Side-chain requirements for a minibinder against an oxidoreductase

The site on this oxidoreductase mixes acidic, basic and aromatic side chains, mostly on loops. A binder must cover the nonpolar surfaces while finding partners for the charges it buries. Here an 85-residue minibinder is edited, and each candidate is compared with the template, the best design so far. All structures and outcomes are computed predictions, untested by experiment.

Target: MTTGLAAAALAAALAVPAQAHGEGRPPHWELKETGTDVRFRGLAAVSRNSAWLAGSAGTVLRTGDGGRTWRNVSPPGAQDLQFRDIEAFDARRAVVLAIGEGEASRVYRTDDGGATWSESFRNTDPRAFYDCLTFFDTRRGLAMSDPVDGRFRILSTEDGGRSWNVLPNEGMPPALEGEAGFAASGQCLVASGPRDVWLATGGAARARVLHSADRGRTWKAADTPVPAGDPARGVFALAFRDRAHGIAVGGDYRADQPSPRAAATTGDGGRAWTTAAQPPPAYRSGVAWLPYGRDAALAVGPTGTDLTTDGGRTWRTVDTGSYDTVDCTPDRGCWAAGERGRVARLES

Starting binder: MKLEDKKLYYVRLKPDFWNSVSSGLLPADPAKKKKIMAKGFLNVGKIYKARYIEEKDQFEIAVKLEFFYVKKEQAELIDPEDVKK

Predicted complex (target, then binder):
Amino acid sequence: MTTGLAAAALAAALAVPAQAHGEGRPPHWELKETGTDVRFRGLAAVSRNSAWLAGSAGTVLRTGDGGRTWRNVSPPGAQDLQFRDIEAFDARRAVVLAIGEGEASRVYRTDDGGATWSESFRNTDPRAFYDCLTFFDTRRGLAMSDPVDGRFRILSTEDGGRSWNVLPNEGMPPALEGEAGFAASGQCLVASGPRDVWLATGGAARARVLHSADRGRTWKAADTPVPAGDPARGVFALAFRDRAHGIAVGGDYRADQPSPRAAATTGDGGRAWTTAAQPPPAYRSGVAWLPYGRDAALAVGPTGTDLTTDGGRTWRTVDTGSYDTVDCTPDRGCWAAGERGRVARLES
Amino acid sequence: MKLEDKKLYYVRLKPDFWNSVSSGLLPADPAKKKKIMAKGFLNVGKIYKARYIEEKDQFEIAVKLEFFYVKKEQAELIDPEDVKK
């Protein structure tokens, strides 16, 4: 088992050796049966054996046996809602986001594996539409709304998502016309470390990433080379392996069309973004660093999955199945999920 | 004004648009369709960038990872100069 050579935990500059990745069996998705047609855009990997799914029709599923069986743990009375993001601290504690205008934007929290849920936030502003949430740790997190009065709106929690407050917006730069977040995979708002968070945007003349180094109080915007200029185009997902190194993926979510420049990378914490020399061939909605080495990652979308082993500079297609989101844990549990109840676990 | 195929226009939806709006996600029941639209996708008071599809005389609106099709007659064209940048 060459995965033990992923001594990446022992050497910051060393990824899993190239021989282990280039010569070993390629990763592949093993499908798991969920018994539902729900579209899962929310995914939280807890381990190889434990994951949460959140999706259409107010659905939340949880597995504790590696996806052999799935327990329906949907919040009661949420059938008219659409969940597009979920964050899990473990197999018992999770926070799920329903998207929508006005009161359709809600947050629910469980402490008992989804046996009971508390509604910890219900939006009262008819102009707000929440897209994504993320946590810095088990207590501190943010959720983001599309612009209200010309600026993205940020909610903050300091109690693990049990209560939420709107942050002042003085430190948020003006949004572009039509600029919004894309609730495609739960990855339009991502954190790395205790204070850094990035917000991906689209739908405007430029596709941007906004970065905060103070837990969402102040933000700086950077343009990306990812396609823009149409309501269906932009950055859809981000993954940061540390505060400096990140991948942005996106394109045009008319998913069966080619999409140039579908991936970009940063090495300076999102101040500048460089297009991949060989990007994925089409729109990708989700991205995750693999838990081995510092340079391997997967990007997923409705038309396939791409692998990079060089930090996002070049990508090659390794699967043509449809997924919306991907999430990995440090203990090598990687999952993907998407339309028609589709869920898979990464095997190698 | 003559609309050009595949060109983006600014539109505001007329109040009865949900009777004819189509998408793979919408139920056939107009009351359920209206409830779903109000909770997460299209609202009458908002301005959208919409792509005109000449073949079907419809506007295509991309919202929240979905595509909705609205008959031309159920959308009001908004002059770009009336939309604040």

(1) The K35H/L65P candidate's affinity is estimated to be far lower than the template's, and no reliable pose emerges. In the template, binder K35 pairs with target D80, while L65 nestles among target R41, F182, A184, F236 and Y253 and makes a backbone hydrogen bond to Y253. Proline could disrupt both packing and backbone, although either edit may be responsible.

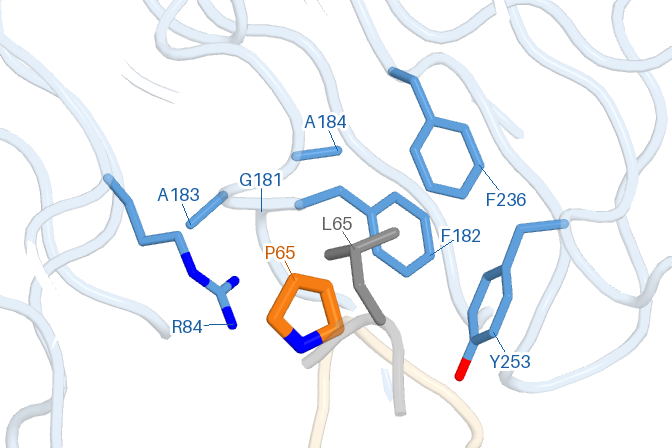
L65P near target F182, F236 and Y253, with the old side chain gray, the new one orange and target residues blue. Only one of the repeated predictions is pictured each time, with dashes for its possible hydrogen bonds; some don't hold up in repeat predictions, and the text doesn't count them.

(2) With L8V/K46R/K64E/E66L, predicted binding gets much worse, again without a dependable pose. Binder K64 forms a salt bridge with target D146, and E66 with target R84. Reversing one charge and removing the other is a plausible cause, though neither edit is isolated.

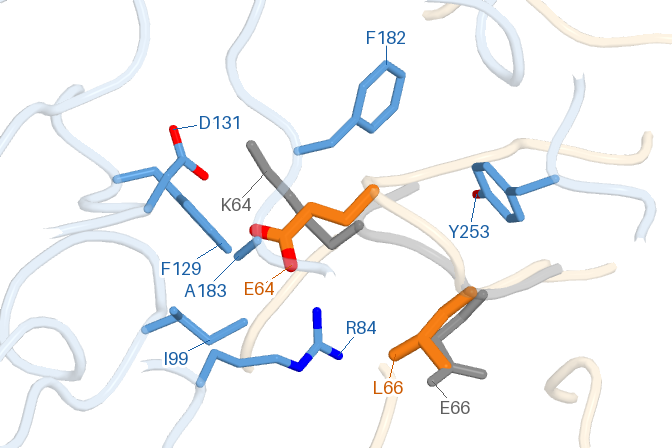
K64E/E66L laid onto the template's pose, near target R84, F129 and D131.

(3) The R51K candidate is modelled as a better binder than the template. The arginine, on the binder's second strand, lies near the like charge of target R254. Lysine remains near R254 and also approaches R233, but gains a salt bridge to target D230, which may outweigh the repulsion. R51K is carried forward.

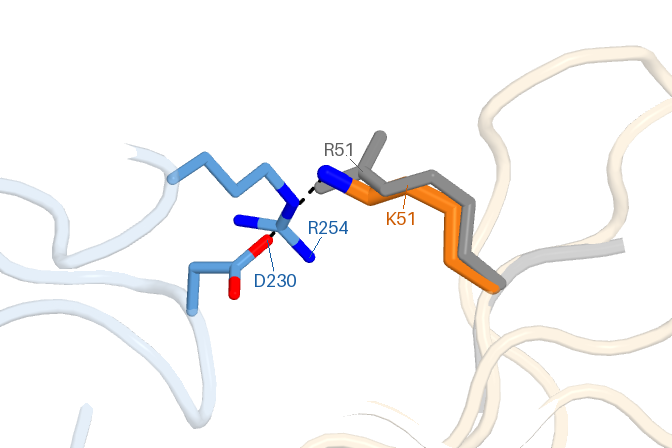
R51K with target D230 and R254.

(4) For I36V/F41M, the prediction is improved binding. In the binder's first helix, position 36 has no lasting contact before or after, while M41 grazes target R84, E101 and F129 as well as the Q82 that phenylalanine brushes. Binder G40 gains a backbone hydrogen bond to target E101, and K64 now rests against target I99. The helix may seat better, and both edits join the template.

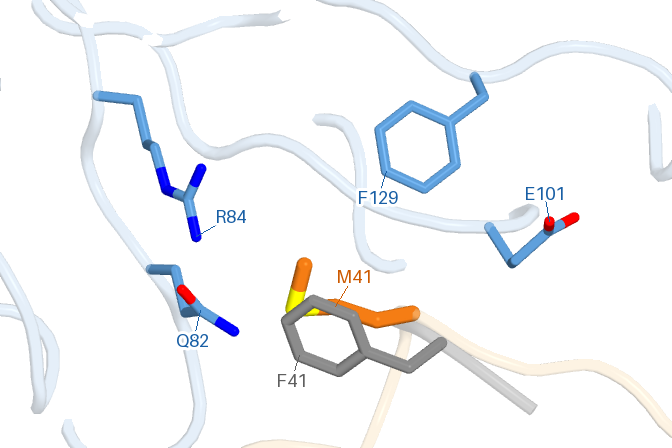
F41M with target Q82, R84, E101 and F129.

(5) Swapped into the template, G40P/A50V leaves predicted binding essentially unaltered. Proline preserves the backbone hydrogen bond from binder position 40 to target E101, and position 50 stays out of contact. Binder K39 loses its salt bridge to target D80 at no evident net cost. The template stands.

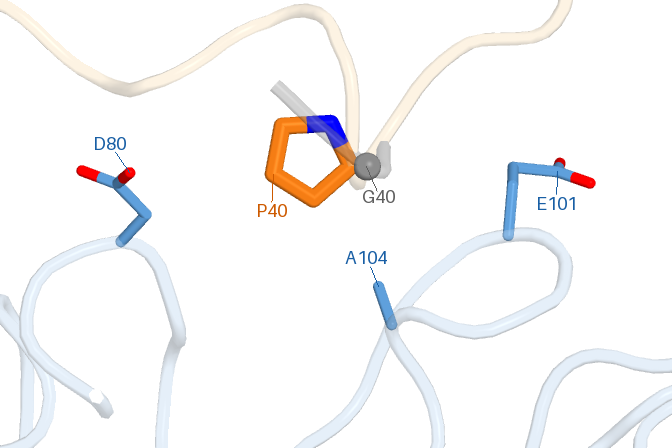
G40P with target D80, E101 and A104.

(6) The estimated affinity of M41G/K51W falls far below the template's, with no trustworthy pose. Glycine removes binder M41's light contacts and may loosen the helix, while tryptophan cannot replace K51's salt bridge to target D230. Their effects cannot be separated.

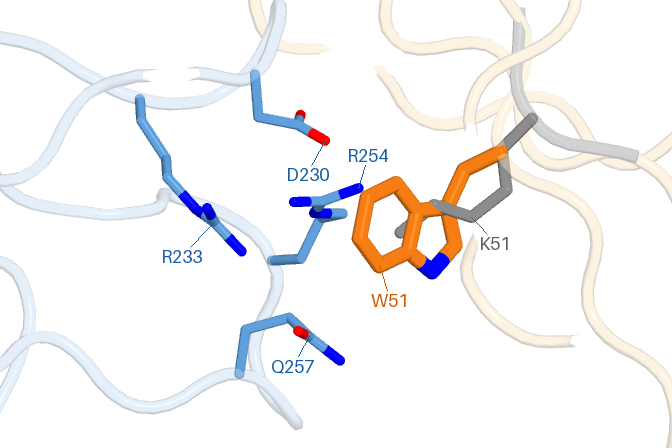
K51W with target D230, R233 and R254.

(7) When it comes to K49R/E60W/E66W/F67I, modelled binding worsens sharply. The tryptophans give up the binder's salt bridges to target R254 and R84, respectively. I67 still meets target R254 but loses the phenylalanine's packing against A232 and Y253. Binder R49 adds a hydrogen bond to the backbone of target G203, apparently too little compensation.

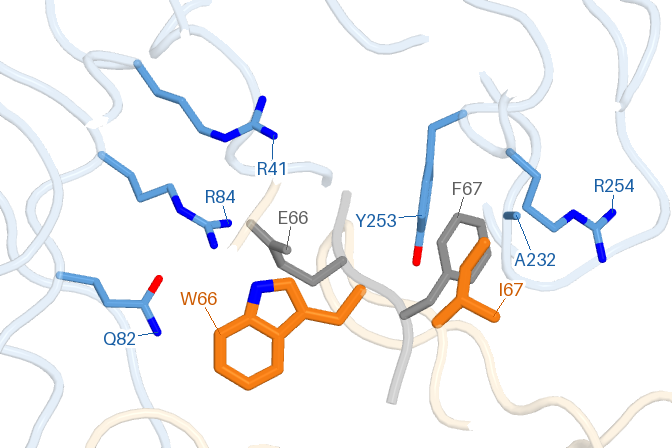
E66W/F67I with target R84, A232, Y253 and R254.

(8) L8I/K39R is predicted to make a much poorer binder. On the first strand, isoleucine loses the leucine's contact with target P231, and binder A62 also leaves target P231 and A232. R39 merely brushes target D80, where lysine forms a salt bridge. Conservative edits may thus disturb the fit, though the contacts do not single out either one.

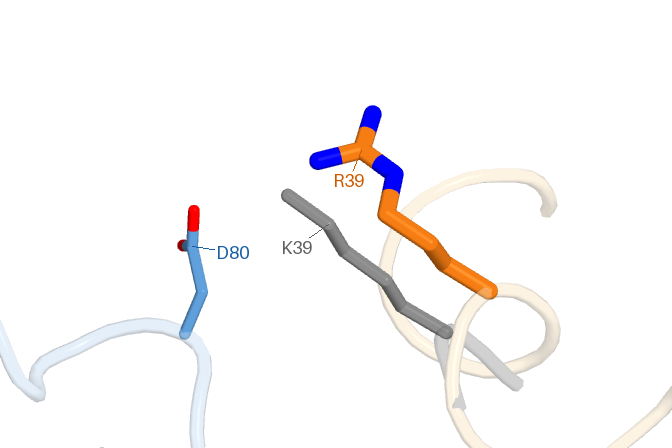
K39R with target D80.

(9) For Y10Q/L42E/E60P/F67L, the computed verdict is far worse, and no pose is reliable. The edits replace binder residues that hydrogen-bond to target E177 (Y10), pair with R254 (E60) and lie against Y253 (F67). They also put a proline in a strand and an acid near target E101, so several causes are plausible.

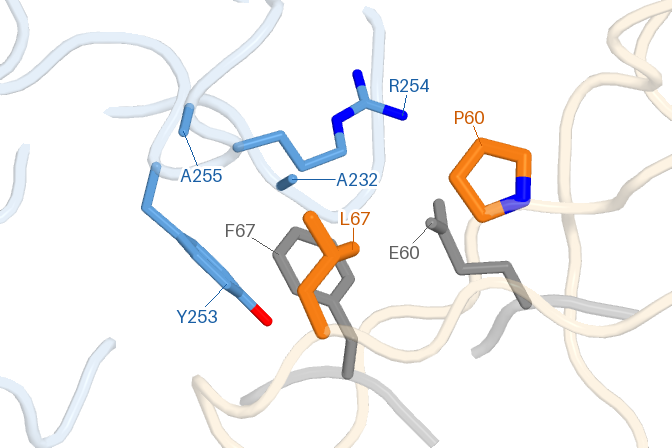
F67L/E60P with target A232, Y253 and R254.

(10) Introduced into the template, K35Y makes little difference to predicted binding. Neither side chain at this helix position holds a contact in the current pose. Binder V36 replaces K39 against target D80, again suggesting that the K39 salt bridge is dispensable. The edit is not retained.

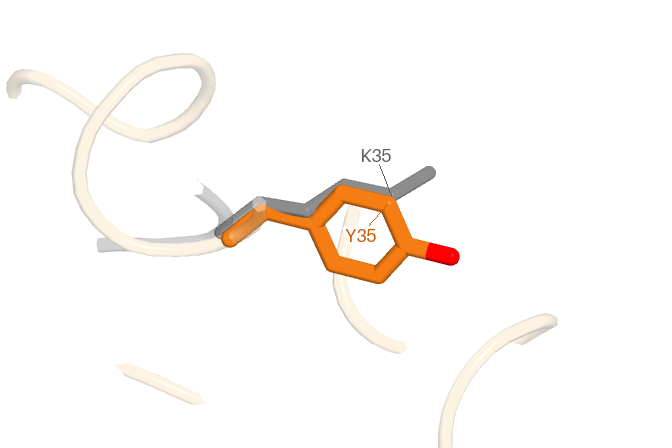
K35Y, with no target residue close enough to draw.

(11) The affinity of A62D/L65A is estimated to be much lower, and the pose shifts. Binder position 62 leaves target P231 and A232 to hydrogen-bond with Y253. A65 still touches target Y253 but loses the leucine's packing against R41, F182 and A184. Both positions probably suit nonpolar side chains of their original size.

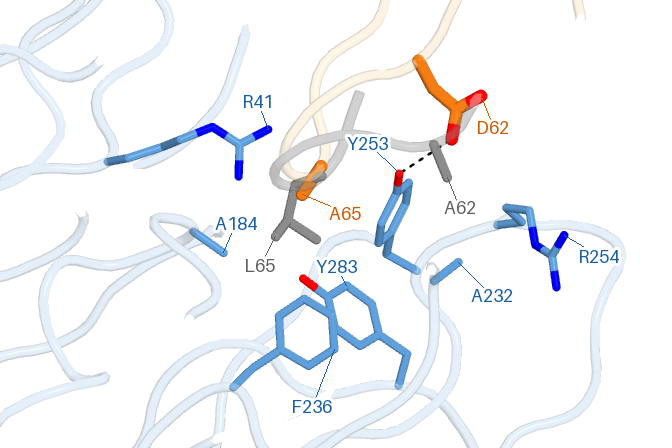
L65A/A62D with target R41, A184, A232 and Y253.

(12) With K64R, predicted binding gets far worse despite the conserved charge. Lysine in this binder loop pairs with target D131 and D146, hydrogen-bonds to the G181 backbone and lies along I99, F129 and F182. Arginine keeps D146 and F129 and reaches E101, but loses D131, G181, I99 and F182. Its broad guanidinium group seems unable to fit where the compact amine does.

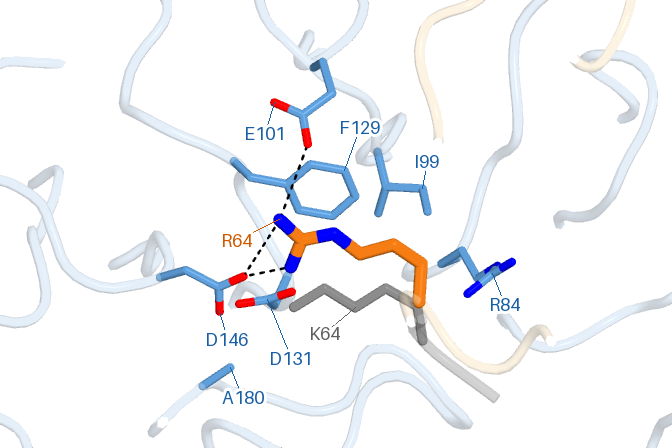
K64R with target I99, E101, F129, D131 and D146.

(13) E66Q/F67Y is modelled as a far weaker binder than the template. On the binder's fourth strand, glutamine trades the salt bridge to target R84 for hydrogen bonds to Q82 and R84. Tyrosine keeps target R254 but no longer covers A232 or Y253. The lost charge, the added hydroxyl or both may be responsible.

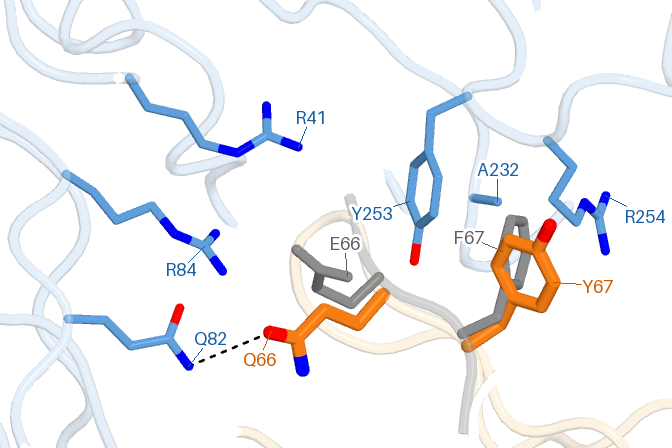
E66Q/F67Y with target Q82, R84, Y253 and R254.

(14) For K39Y, the prediction is no appreciable difference. The binder gives up its packing and salt bridge with target D80, and tyrosine only skims target Q82. That lost pairing is therefore unlikely to explain the earlier L8I/K39R result. The template is unchanged.

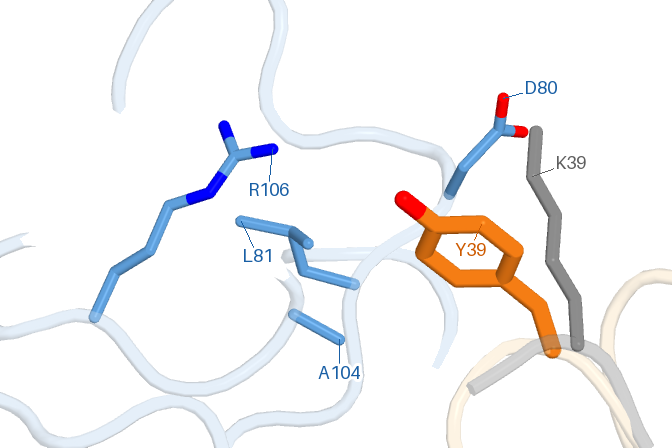
K39Y with target D80, A104 and R106.

(15) Placed in the template, G40R/E60H greatly impairs predicted binding. Binder R40 contacts target D80 and A104 but forfeits the backbone hydrogen bond to E101, which proline preserves. H60 loses the salt bridge to target R254. Crowding at the helix and the missing acid could each contribute.

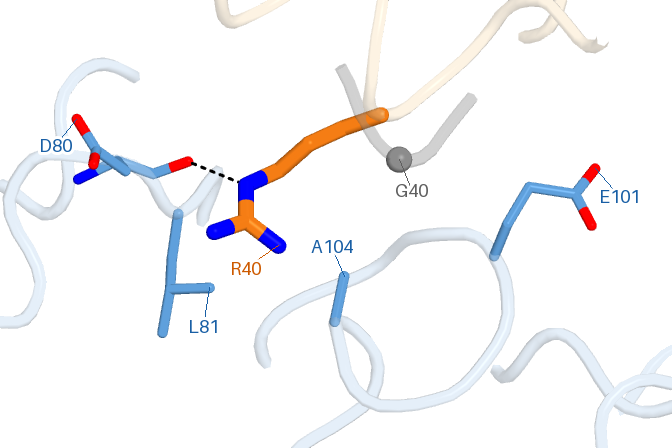
G40R with target D80, E101 and A104.

(16) The affinity of K2E/L25S/K35Y/G45L is estimated to be higher than the template's. None of these binder positions makes a sustained contact before or after, and K35Y alone is neutral. Elsewhere, binder K33 gains a salt bridge to target D37, Y10 settles against E177, and V36 replaces K39 against D80. Any benefit appears indirect, and all the edits are carried forward.

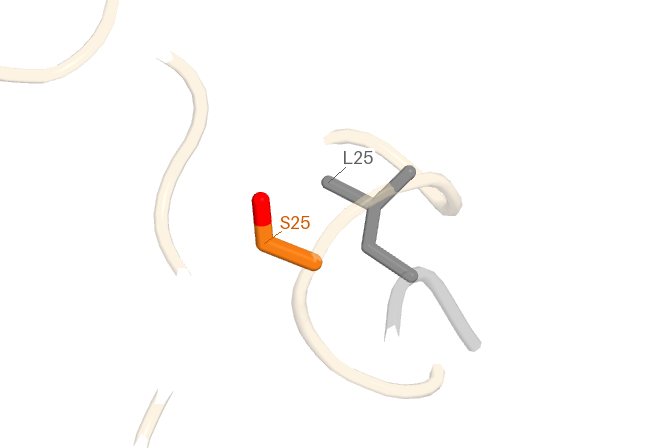
L25S, with no target residue close enough to draw.

(17) With E66W, predicted binding gets worse. Tryptophan keeps the backbone hydrogen bond to target Y253 but cannot form the salt bridge to R84. Binder K64 and L65 also lose contact with target F182, and K33 with D37. This isolated edit supports a preference for an acid at position 66.

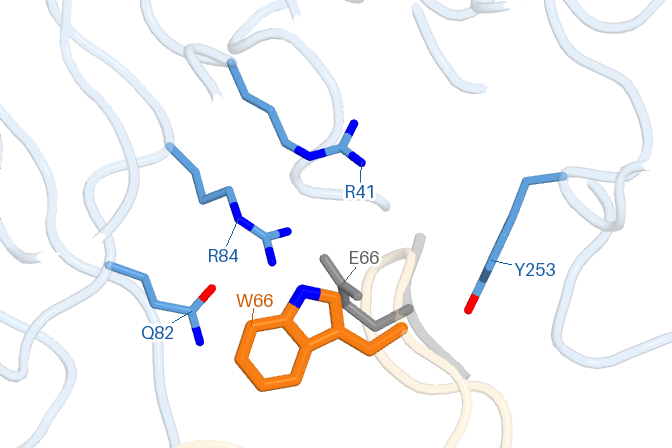
E66W with target R41, Q82, R84 and Y253.

The best design overall is candidate 16, which carries K2E/L25S/K35Y/I36V/F41M/G45L/R51K. It has a confidently modelled interface and is predicted to bind far better than the starting design.

Final binder: MELEDKKLYYVRLKPDFWNSVSSGSLPADPAKKKYVMAKGMLNVLKIYKAKYIEEKDQFEIAVKLEFFYVKKEQAELIDPEDVKK

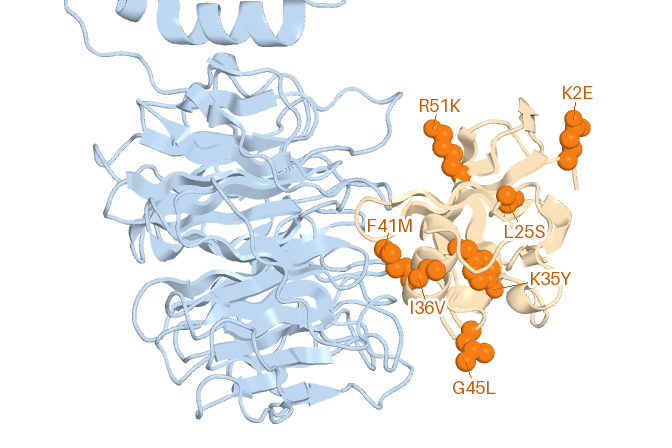
The final complex, with the target pale blue, the binder pale orange and side chains that differ from the start as orange spheres.

The predictions favor an interface centered on binder residues 62 to 67, with backbone hydrogen bonds to target Y253 and R84. The clearest preferences are lysine at 64, reaching target D131 and D146, and glutamate at 66, facing R84. Combined edits also suggest keeping leucine at 65 against target F182 and Y253, phenylalanine at 67 against Y253 and R254, glutamate at 60 beside R254, and alanine at 62 and leucine at 8 against P231.

Around this core, lysine is favored over arginine at binder position 51, although its bridge to target D230 is absent from the final model. The helix suits a compact residue at 40, near target E101, and the V36/M41 pair, while positions 35 and 39 each accept tyrosine. The predictions argue against enlarging K64, removing the acids that face target arginines, or shrinking the nonpolar core, even through edits that look conservative.